# Minibinder variants against an exosome subunit

The surface that this 63-residue minibinder covered on its target, an exosome subunit, was formed mainly by two segments far apart in sequence. One was a largely polar loop bearing a leucine and leading into a helix. The other was a short helix with the loop that followed it. All structures and outcomes described here were predicted by computation, and none was measured in an experiment.

Target sequence: MTFALQRQSMGILHVHAAATAHELQDIDLVTQALEWLTETEWNVDMTTSYHGPRVAMLSTQIKKNKQIESFVEKLKPHHDTILSELDARLDEDNVIHLRLNLESVIGQKVELISSTDSYPVIKIRIKLAVYPGQEVKSIAAEIFG

Starting binder sequence: SNDSVSDEELKRYIYRALQVILDSGGGKPSKIARKYARHLQRLYERAGLDDPEIEAMLRRAIQ

Backbone model:
Amino acid sequence: MTFALQRQSMGILHVHAAATAHELQDIDLVTQALEWLTETEWNVDMTTSYHGPRVAMLSTQIKKNKQIESFVEKLKPHHDTILSELDARLDEDNVIHLRLNLESVIGQKVELISSTDSYPVIKIRIKLAVYPGQEVKSIAAEIFG
Amino acid sequence: SNDSVSDEELKRYIYRALQVILDSGGGKPSKIARKYARHLQRLYERAGLDDPEIEAMLRRAIQ
């Protein structure tokens, strides 16, 4: 078992995660829950408007292999769903798009939600590593299969 | 801001958030989830709400 094998089985360059948190949510606790999810520090912008409702803009990047592996493991209950919906979620830039339920993450549970839900979401973008001669769907199958 | 949120909207939010927290609680307690339940309890109390189902859910989520 080697890190070369690990890189083949992951096939992920980085993950971007973004969320907004509303005034009714405890922003500090939401940020702590997000740090559990990604095992990274999150950028928090709490002062985007002085004249409207207060909204925290939250974002992070996951770039370290150990953190990427941990994140993919947390998605494990949904691996089959991600693969079955891959045509809808994978874009032309080899990015898989997911939406997670922000409130579920507070309870350390990862739930996919549809784009039509009106509740707070975490937007996830998983950038796949696709080298010449590789098929992107095969890479995704190795990650989530 | 929060001043425009009706009691019904606030109850719906608190109920949904508690339901999610309680559904995620498996055999591994979450320190963050308990703190968030206390946050929801403060919102509930500050708004003067009186909902026995939410109160029961708060008791379960906070312990």
């Amino acid at each position: 078992m080697t890190f070369a094998l690990q890189r083949q089985s992951m096939g992920i360059l980085h993950v971007h995660a973004a969320a907004t948190a509303h005034e009714l949510q405890d922003i500090d606790l939401v940020t702590q829950a997000l740090e559990w999810l990604t095992e990274t520090e999150w950028n928090v912008d709490m002062t985007t408007s002085y004249h409207g409702p207060r909204v925290a803009m939250l974002s992070t990047q996951i770039k370290k292999n150990k953190q990427i592996e941990s994140f993919v493991e947390k998605l494990k209950p949904h691996h089959d769903t991600i693969l079955s919906e891959l045509d809808a979620r994978l874009d032309e830039d080899n990015v898989i798009h997911l939406r997670l339920n922000l409130e579920s993450v507070i309870g350390q549970k990862v739930e996919l939600i549809s784009s039509t839900d009106s509740y707070p979401v975490i937007k996830i973008r998983i950038k796949l590593a696709v080298y010449p001669g590789q098929e992107v769907k095969s890479i995704a199958a190795e990650i989530f299969g | 801001s929060n001043d425009s949120v009706s009691d019904e909207e606030l109850k719906r939010y608190i109920y949904r958030a508690l339901q999610v927290i309680l559904d995620s609680g498996g055999g591994k307690p979450s320190k963050i989830a308990r703190k968030y339940a206390r946050h929801l309890q403060r919102l509930y109390e500050r708004a003067g709400l009186d909902d026995p189902e939410i109160e029961a859910m708060l008791r379960r989520a906070i312990q």

In the starting design, Y13 of binder helix 1 and L43 of helix 2 lay against target L24, whose backbone formed a hydrogen bond with binder H39. On the other segment, binder R16 made a salt bridge with target E103, and binder V20 rested on target E103 and S104. Each candidate was made from, and compared with, the parent, meaning the best design up to that point. Mutations always refer to the binder.

## Helix 2 and the end of helix 1

The first candidate, I32T/L43Y, altered two hydrophobic residues of helix 2: I32, which lay against target Q32 and A33, and L43, which met target L24. Computed binding went down sharply, and the candidate could not be placed reliably on the target. Threonine may have made one contact too polar, or tyrosine may have crowded the other, but the two effects were not separated.

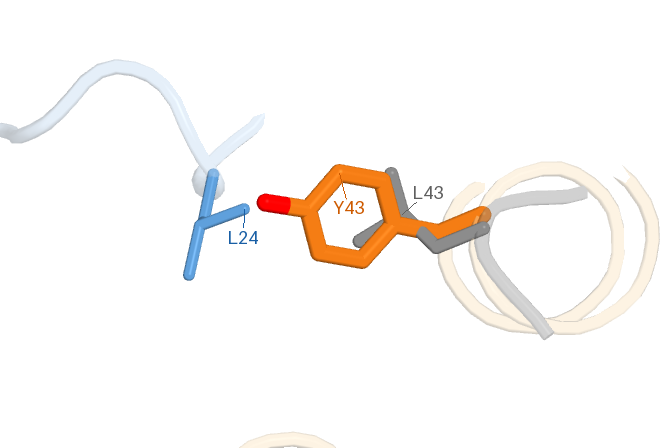
L43Y laid onto the parent's pose near target L24, with the old side chain in gray, the new one in orange and the target residue in blue. Here and below, any dashes link polar atoms that lie close in one sampled model; the description keeps to bonds found in a majority of the models.

I32V/K35L shortened the same isoleucine and replaced a lysine that rested on target L29. Computed binding was essentially unchanged, and the starting design remained the parent. Binder V32 contacted target L29 and Q32, while L35 kept the contact with target L29. The lysine had probably contributed through the hydrocarbon part of its side chain, a role that leucine could also fill.

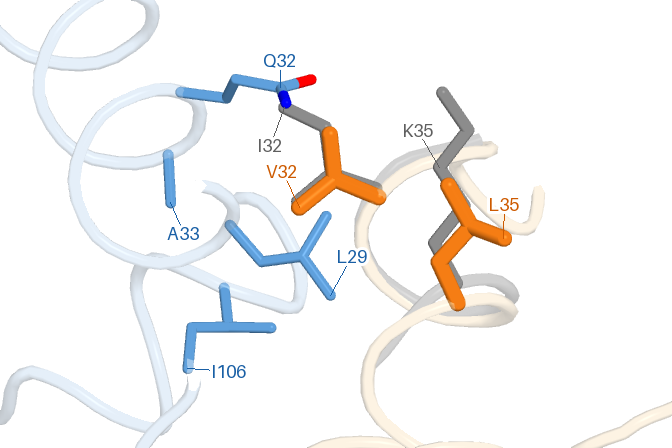
I32V/K35L with target L29, Q32, A33 and I106.

Near the end of helix 1, S24L put a leucine in place of a serine that touched target K109. The result was a poorer predicted binder. Its position on the target was too uncertain for new contacts to be assigned, but a branched side chain of this size may have needed more room than the site offered.

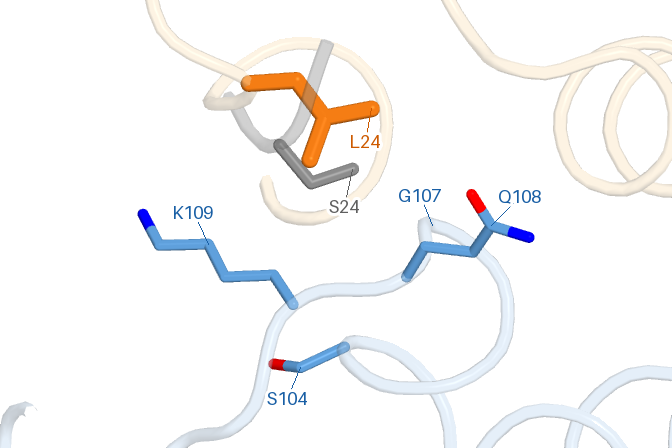
S24L with target S104, G107, Q108 and K109.

Y36S removed an aromatic ring from helix 2 that lay against target Q25, D26, L29 and I106. Computed binding went down, and no dependable model of the complex emerged. The tyrosine had spanned both target segments, and serine was presumably too short to do the same.

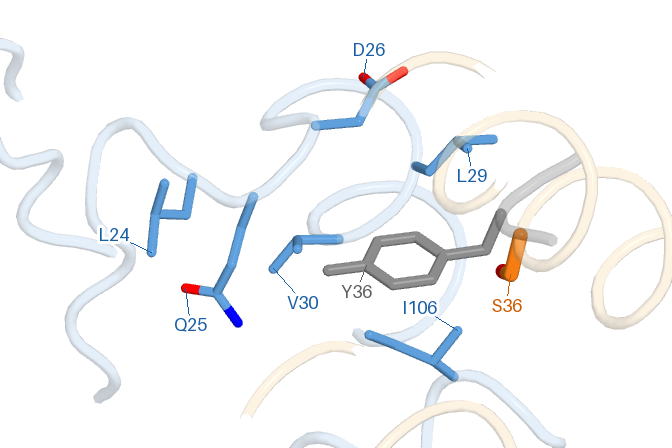
Y36S with target L24, Q25, D26, L29, V30 and I106.

In K35Y, the lysine resting on target L29 became a tyrosine. This candidate was a poorer predicted binder than the parent and had no well-defined binding mode. Since leucine had been tolerated here alongside I32V, the bulk and rigidity of the ring seemed a likelier cause than the loss of charge.

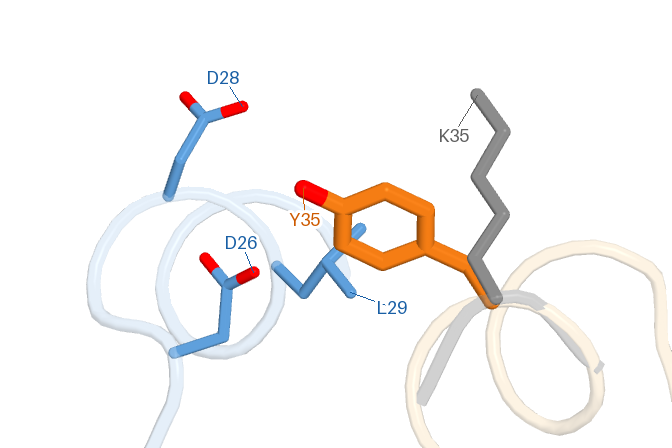
K35Y laid onto the parent's pose, with target D26, D28 and L29.

G25S added a small side chain at the end of helix 1, where the glycine had made no consistent contact with the target. Computed binding went up, and this candidate became the parent. Binder S25 only grazed target G107, which hardly explained the gain. Because serine allows the backbone less freedom than glycine, it may have steadied the end of the helix.

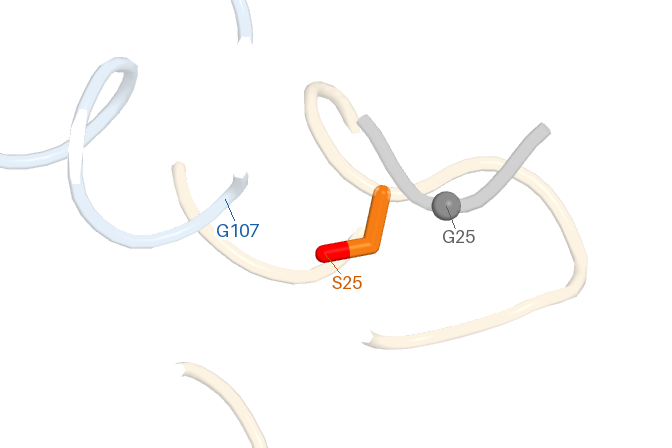
G25S beside target G107.

A33M/K35S enlarged a helix 2 alanine that lightly touched target I106 and G107, and shortened the lysine on target L29. The pair gave a much poorer predicted binder, whose placement was uncertain. Methionine might not have fitted the space around the alanine, and serine might have fallen short of target L29; either or both could have been responsible.

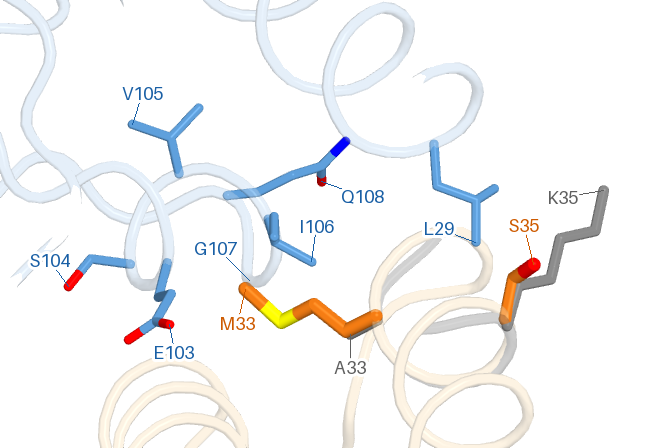
A33M/K35S laid onto the parent's pose, with target L29 and the stretch from E103 to Q108.

## The binder's loops and the contacts around target L24 and D26

N2I changed an asparagine in the N-terminal loop that, in this parent, only brushed target E23. Computed binding stayed about level, and the mutation was not kept. The isoleucine settled against target H22 and E23, but added contact from a probably mobile chain end appeared to be worth little.

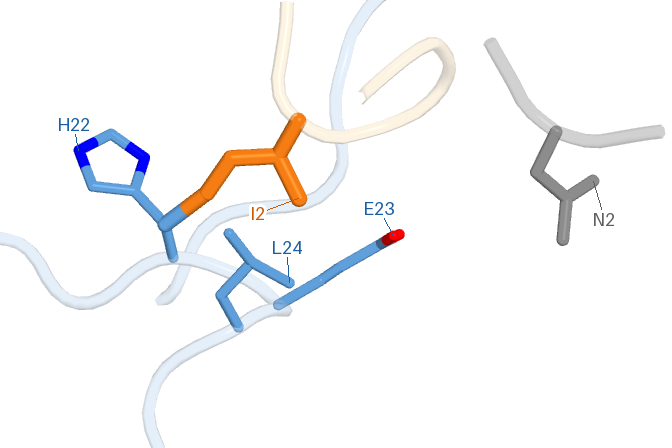
N2I with target H22, E23 and L24, the parent laid onto the candidate's pose.

L10Y/H39E altered both helices. Binder L10 had rested on target L24, while binder H39 had hydrogen-bonded to the backbone of target L24 and D26 and lain against Q25 and D26. Computed binding went down steeply, leaving no trustworthy arrangement to inspect. Glutamate could have lost the hydrogen bonds and been repelled by target D26, although crowding by the new tyrosine was also possible.

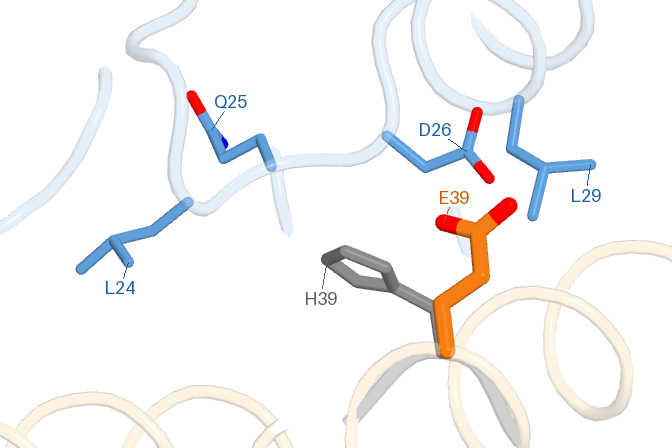
H39E laid onto the parent's pose, with target L24, Q25, D26 and L29.

In the loop between the binder's helices, S30P replaced a serine that contacted target Q108. The candidate was neither a better nor a poorer predicted binder, so the parent was retained. The proline touched target G107 as well as Q108. Elsewhere, binder I32 gained a contact with target L29 and binder I21 lost its contact with target I106, shifts that may have offset each other.

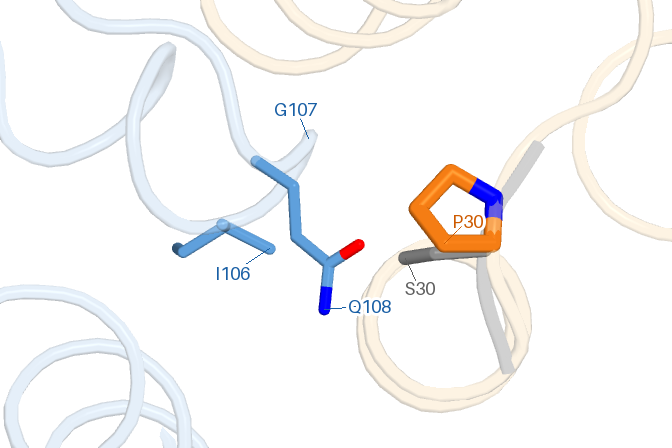
S30P with target I106, G107 and Q108.

Y36I substituted an aliphatic residue for the tyrosine that reached across target Q25, D26, L29 and I106. A large drop in computed binding followed, and the complex could not be modelled with confidence. Together with Y36S, this suggested that neither a hydroxyl group nor hydrophobic character was sufficient, and that the site favored the length and flat face of the ring.

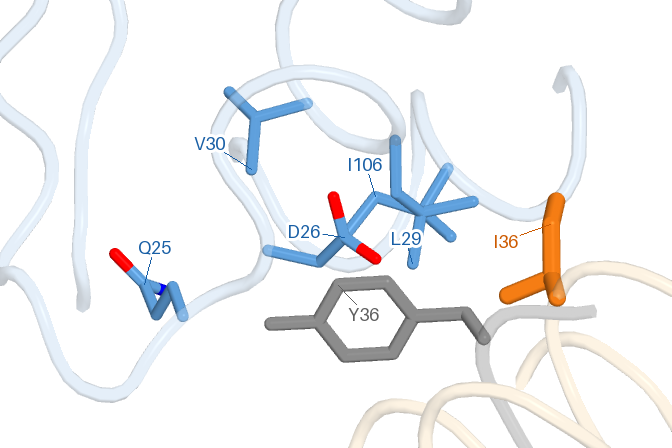
Y36I with target Q25, D26, L29, V30 and I106.

L43Q exchanged the leucine facing target L24 for a polar residue of roughly similar size. This single mutation produced a far poorer predicted binder, for which no new contacts could be established. The likely cause was the loss of a nonpolar leucine pairing, since an amide is costly to bury without hydrogen-bonding partners.

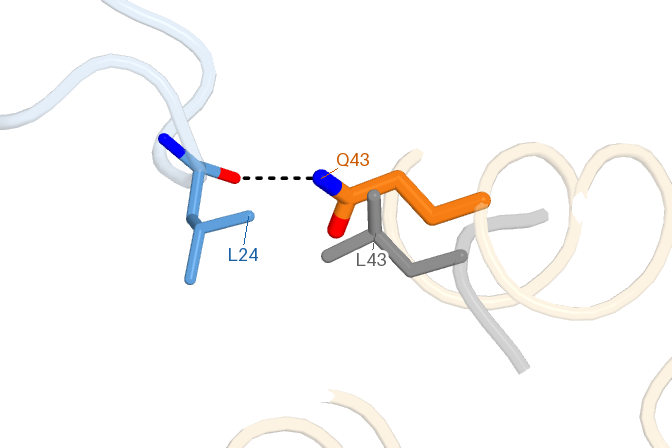
L43Q beside target L24.

## The N-terminal loop and helix 1

D3E/S25R lengthened two residues at the margins of the interface. Binder D3 had made glancing contact with target H51, G52 and P53, and binder S25 with target G107. Computed binding went down, and the binding mode became uncertain. Such light contacts offered little explanation, although an arginine might have been unfavorable in the neighborhood of target K109. The glutamate could not be ruled out.

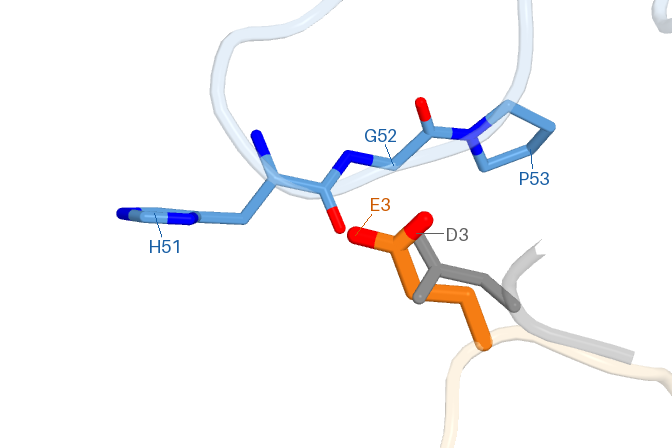
D3E laid onto the parent's pose, with target H51, G52 and P53.

Y13M/V20G changed two residues along helix 1: the tyrosine lying on target H22 and L24, and the valine lying on target E103 and S104. The candidate was a much poorer predicted binder and had no reliable position on the target. Packing against both target segments was probably disturbed, and a glycine within the helix may also have loosened the fold.

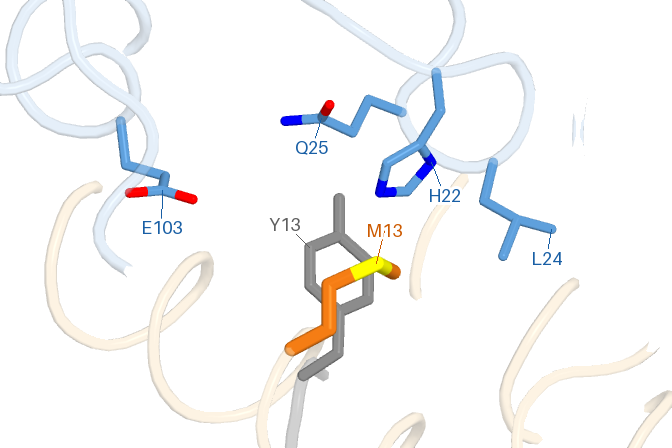
Y13M, from the Y13M/V20G candidate, with target H22, L24, Q25 and E103.

D3N/L10K neutralized the aspartate that skimmed target H51, G52 and P53, and put a lysine in place of the leucine on target L24. Computed binding went up markedly, and both mutations joined G25S in the new parent. Binder K10 still lay against target L24, N3 now brushed target E23, and binder V5 gained a contact with that same glutamate. The lysine's hydrocarbon stem may have preserved the packing, while the shift toward positive charge from both mutations may have suited a target loop containing E23 and D26. Neither mutation was examined alone, so the gain could be credited only to the pair.

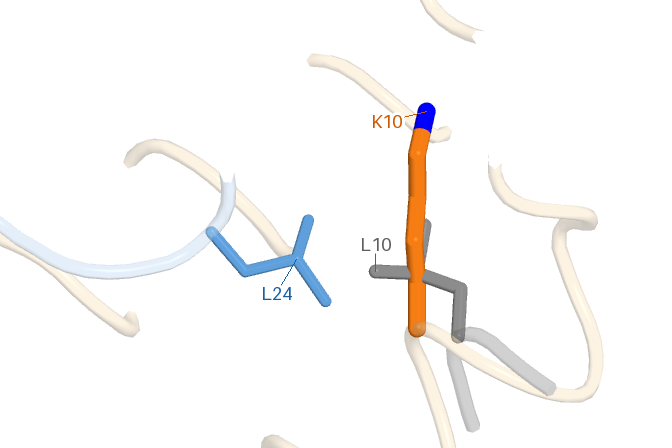
L10K beside target L24.

Y13M was then made by itself, replacing the ring that contacted target H22 and L24. Computed binding went far down, and the model gave no firm placement. The methionine substitution was therefore sufficient for a large loss in this parent, which left the cost of V20G unknown. A flexible side chain probably could not reproduce the broad surface that tyrosine presented to the target's histidine and leucine.

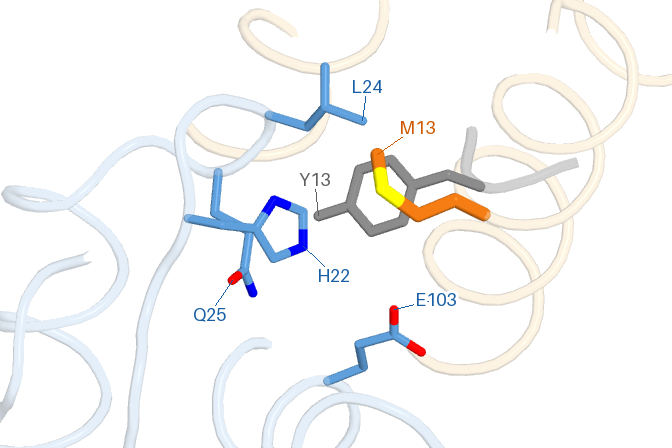
Y13M with target H22, L24, Q25 and E103.

S24A removed the hydroxyl from the serine that, in this parent, sat against target S104, G107 and K109. The candidate was a better predicted binder, and the mutation was kept. Alanine touched the same target residues, so new contacts did not account for the gain. It may have stabilized the helix or avoided partial burial of a polar group, while remaining small enough for a site where leucine had fared poorly.

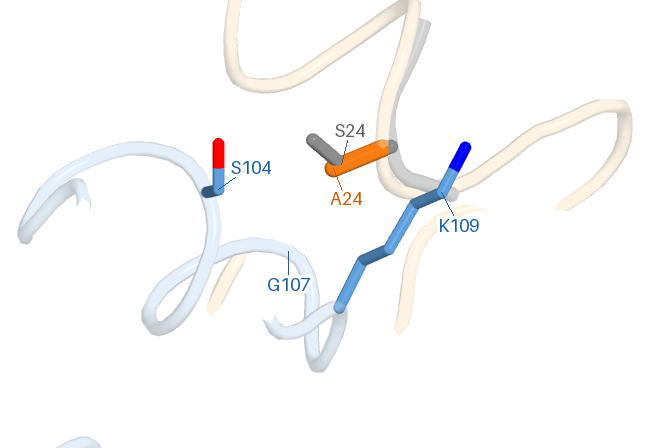
S24A with target S104, G107 and K109.

## The interface as a whole

The highest-ranked design of the series carried D3N/L10K/S24A/G25S. It was a far better predicted binder than the starting design, and its interface was modelled with confidence.

Final binder sequence: SNNSVSDEEKKRYIYRALQVILDASGGKPSKIARKYARHLQRLYERAGLDDPEIEAMLRRAIQ

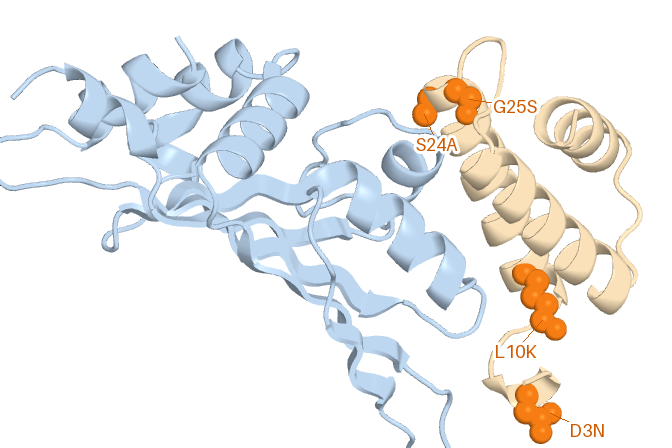
The final complex, with the target in pale blue, the binder in pale orange and the side chains of D3N/L10K/S24A/G25S as orange spheres.

The predictions favored a binder that surrounded target L24 and bridged across to target I106. The clearest preferences were for tyrosine at binder positions 13 and 36 and a nonpolar leucine at 43, each supported by single mutations. Binder H39 supplied a hydrogen bond to the target backbone, and binder R16 and V20 engaged target E103, although their individual contributions were not isolated.

Around this core, the predictions favored small residues at the end of helix 1, namely alanine at 24 and serine at 25, and the combination of N3 and K10 beside the target's acidic loop. Binder positions 32 and 35 accepted side chains with aliphatic surface to lay against the target helix.

The substitutions to avoid, according to the predictions, were those that removed the ring at binder position 13 or 36, made 43 polar, or placed a bulky residue at 24 or an aromatic one at 35. Glycine at 20, methionine at 33 and glutamate at 39 also warranted caution, although each appeared only alongside another mutation.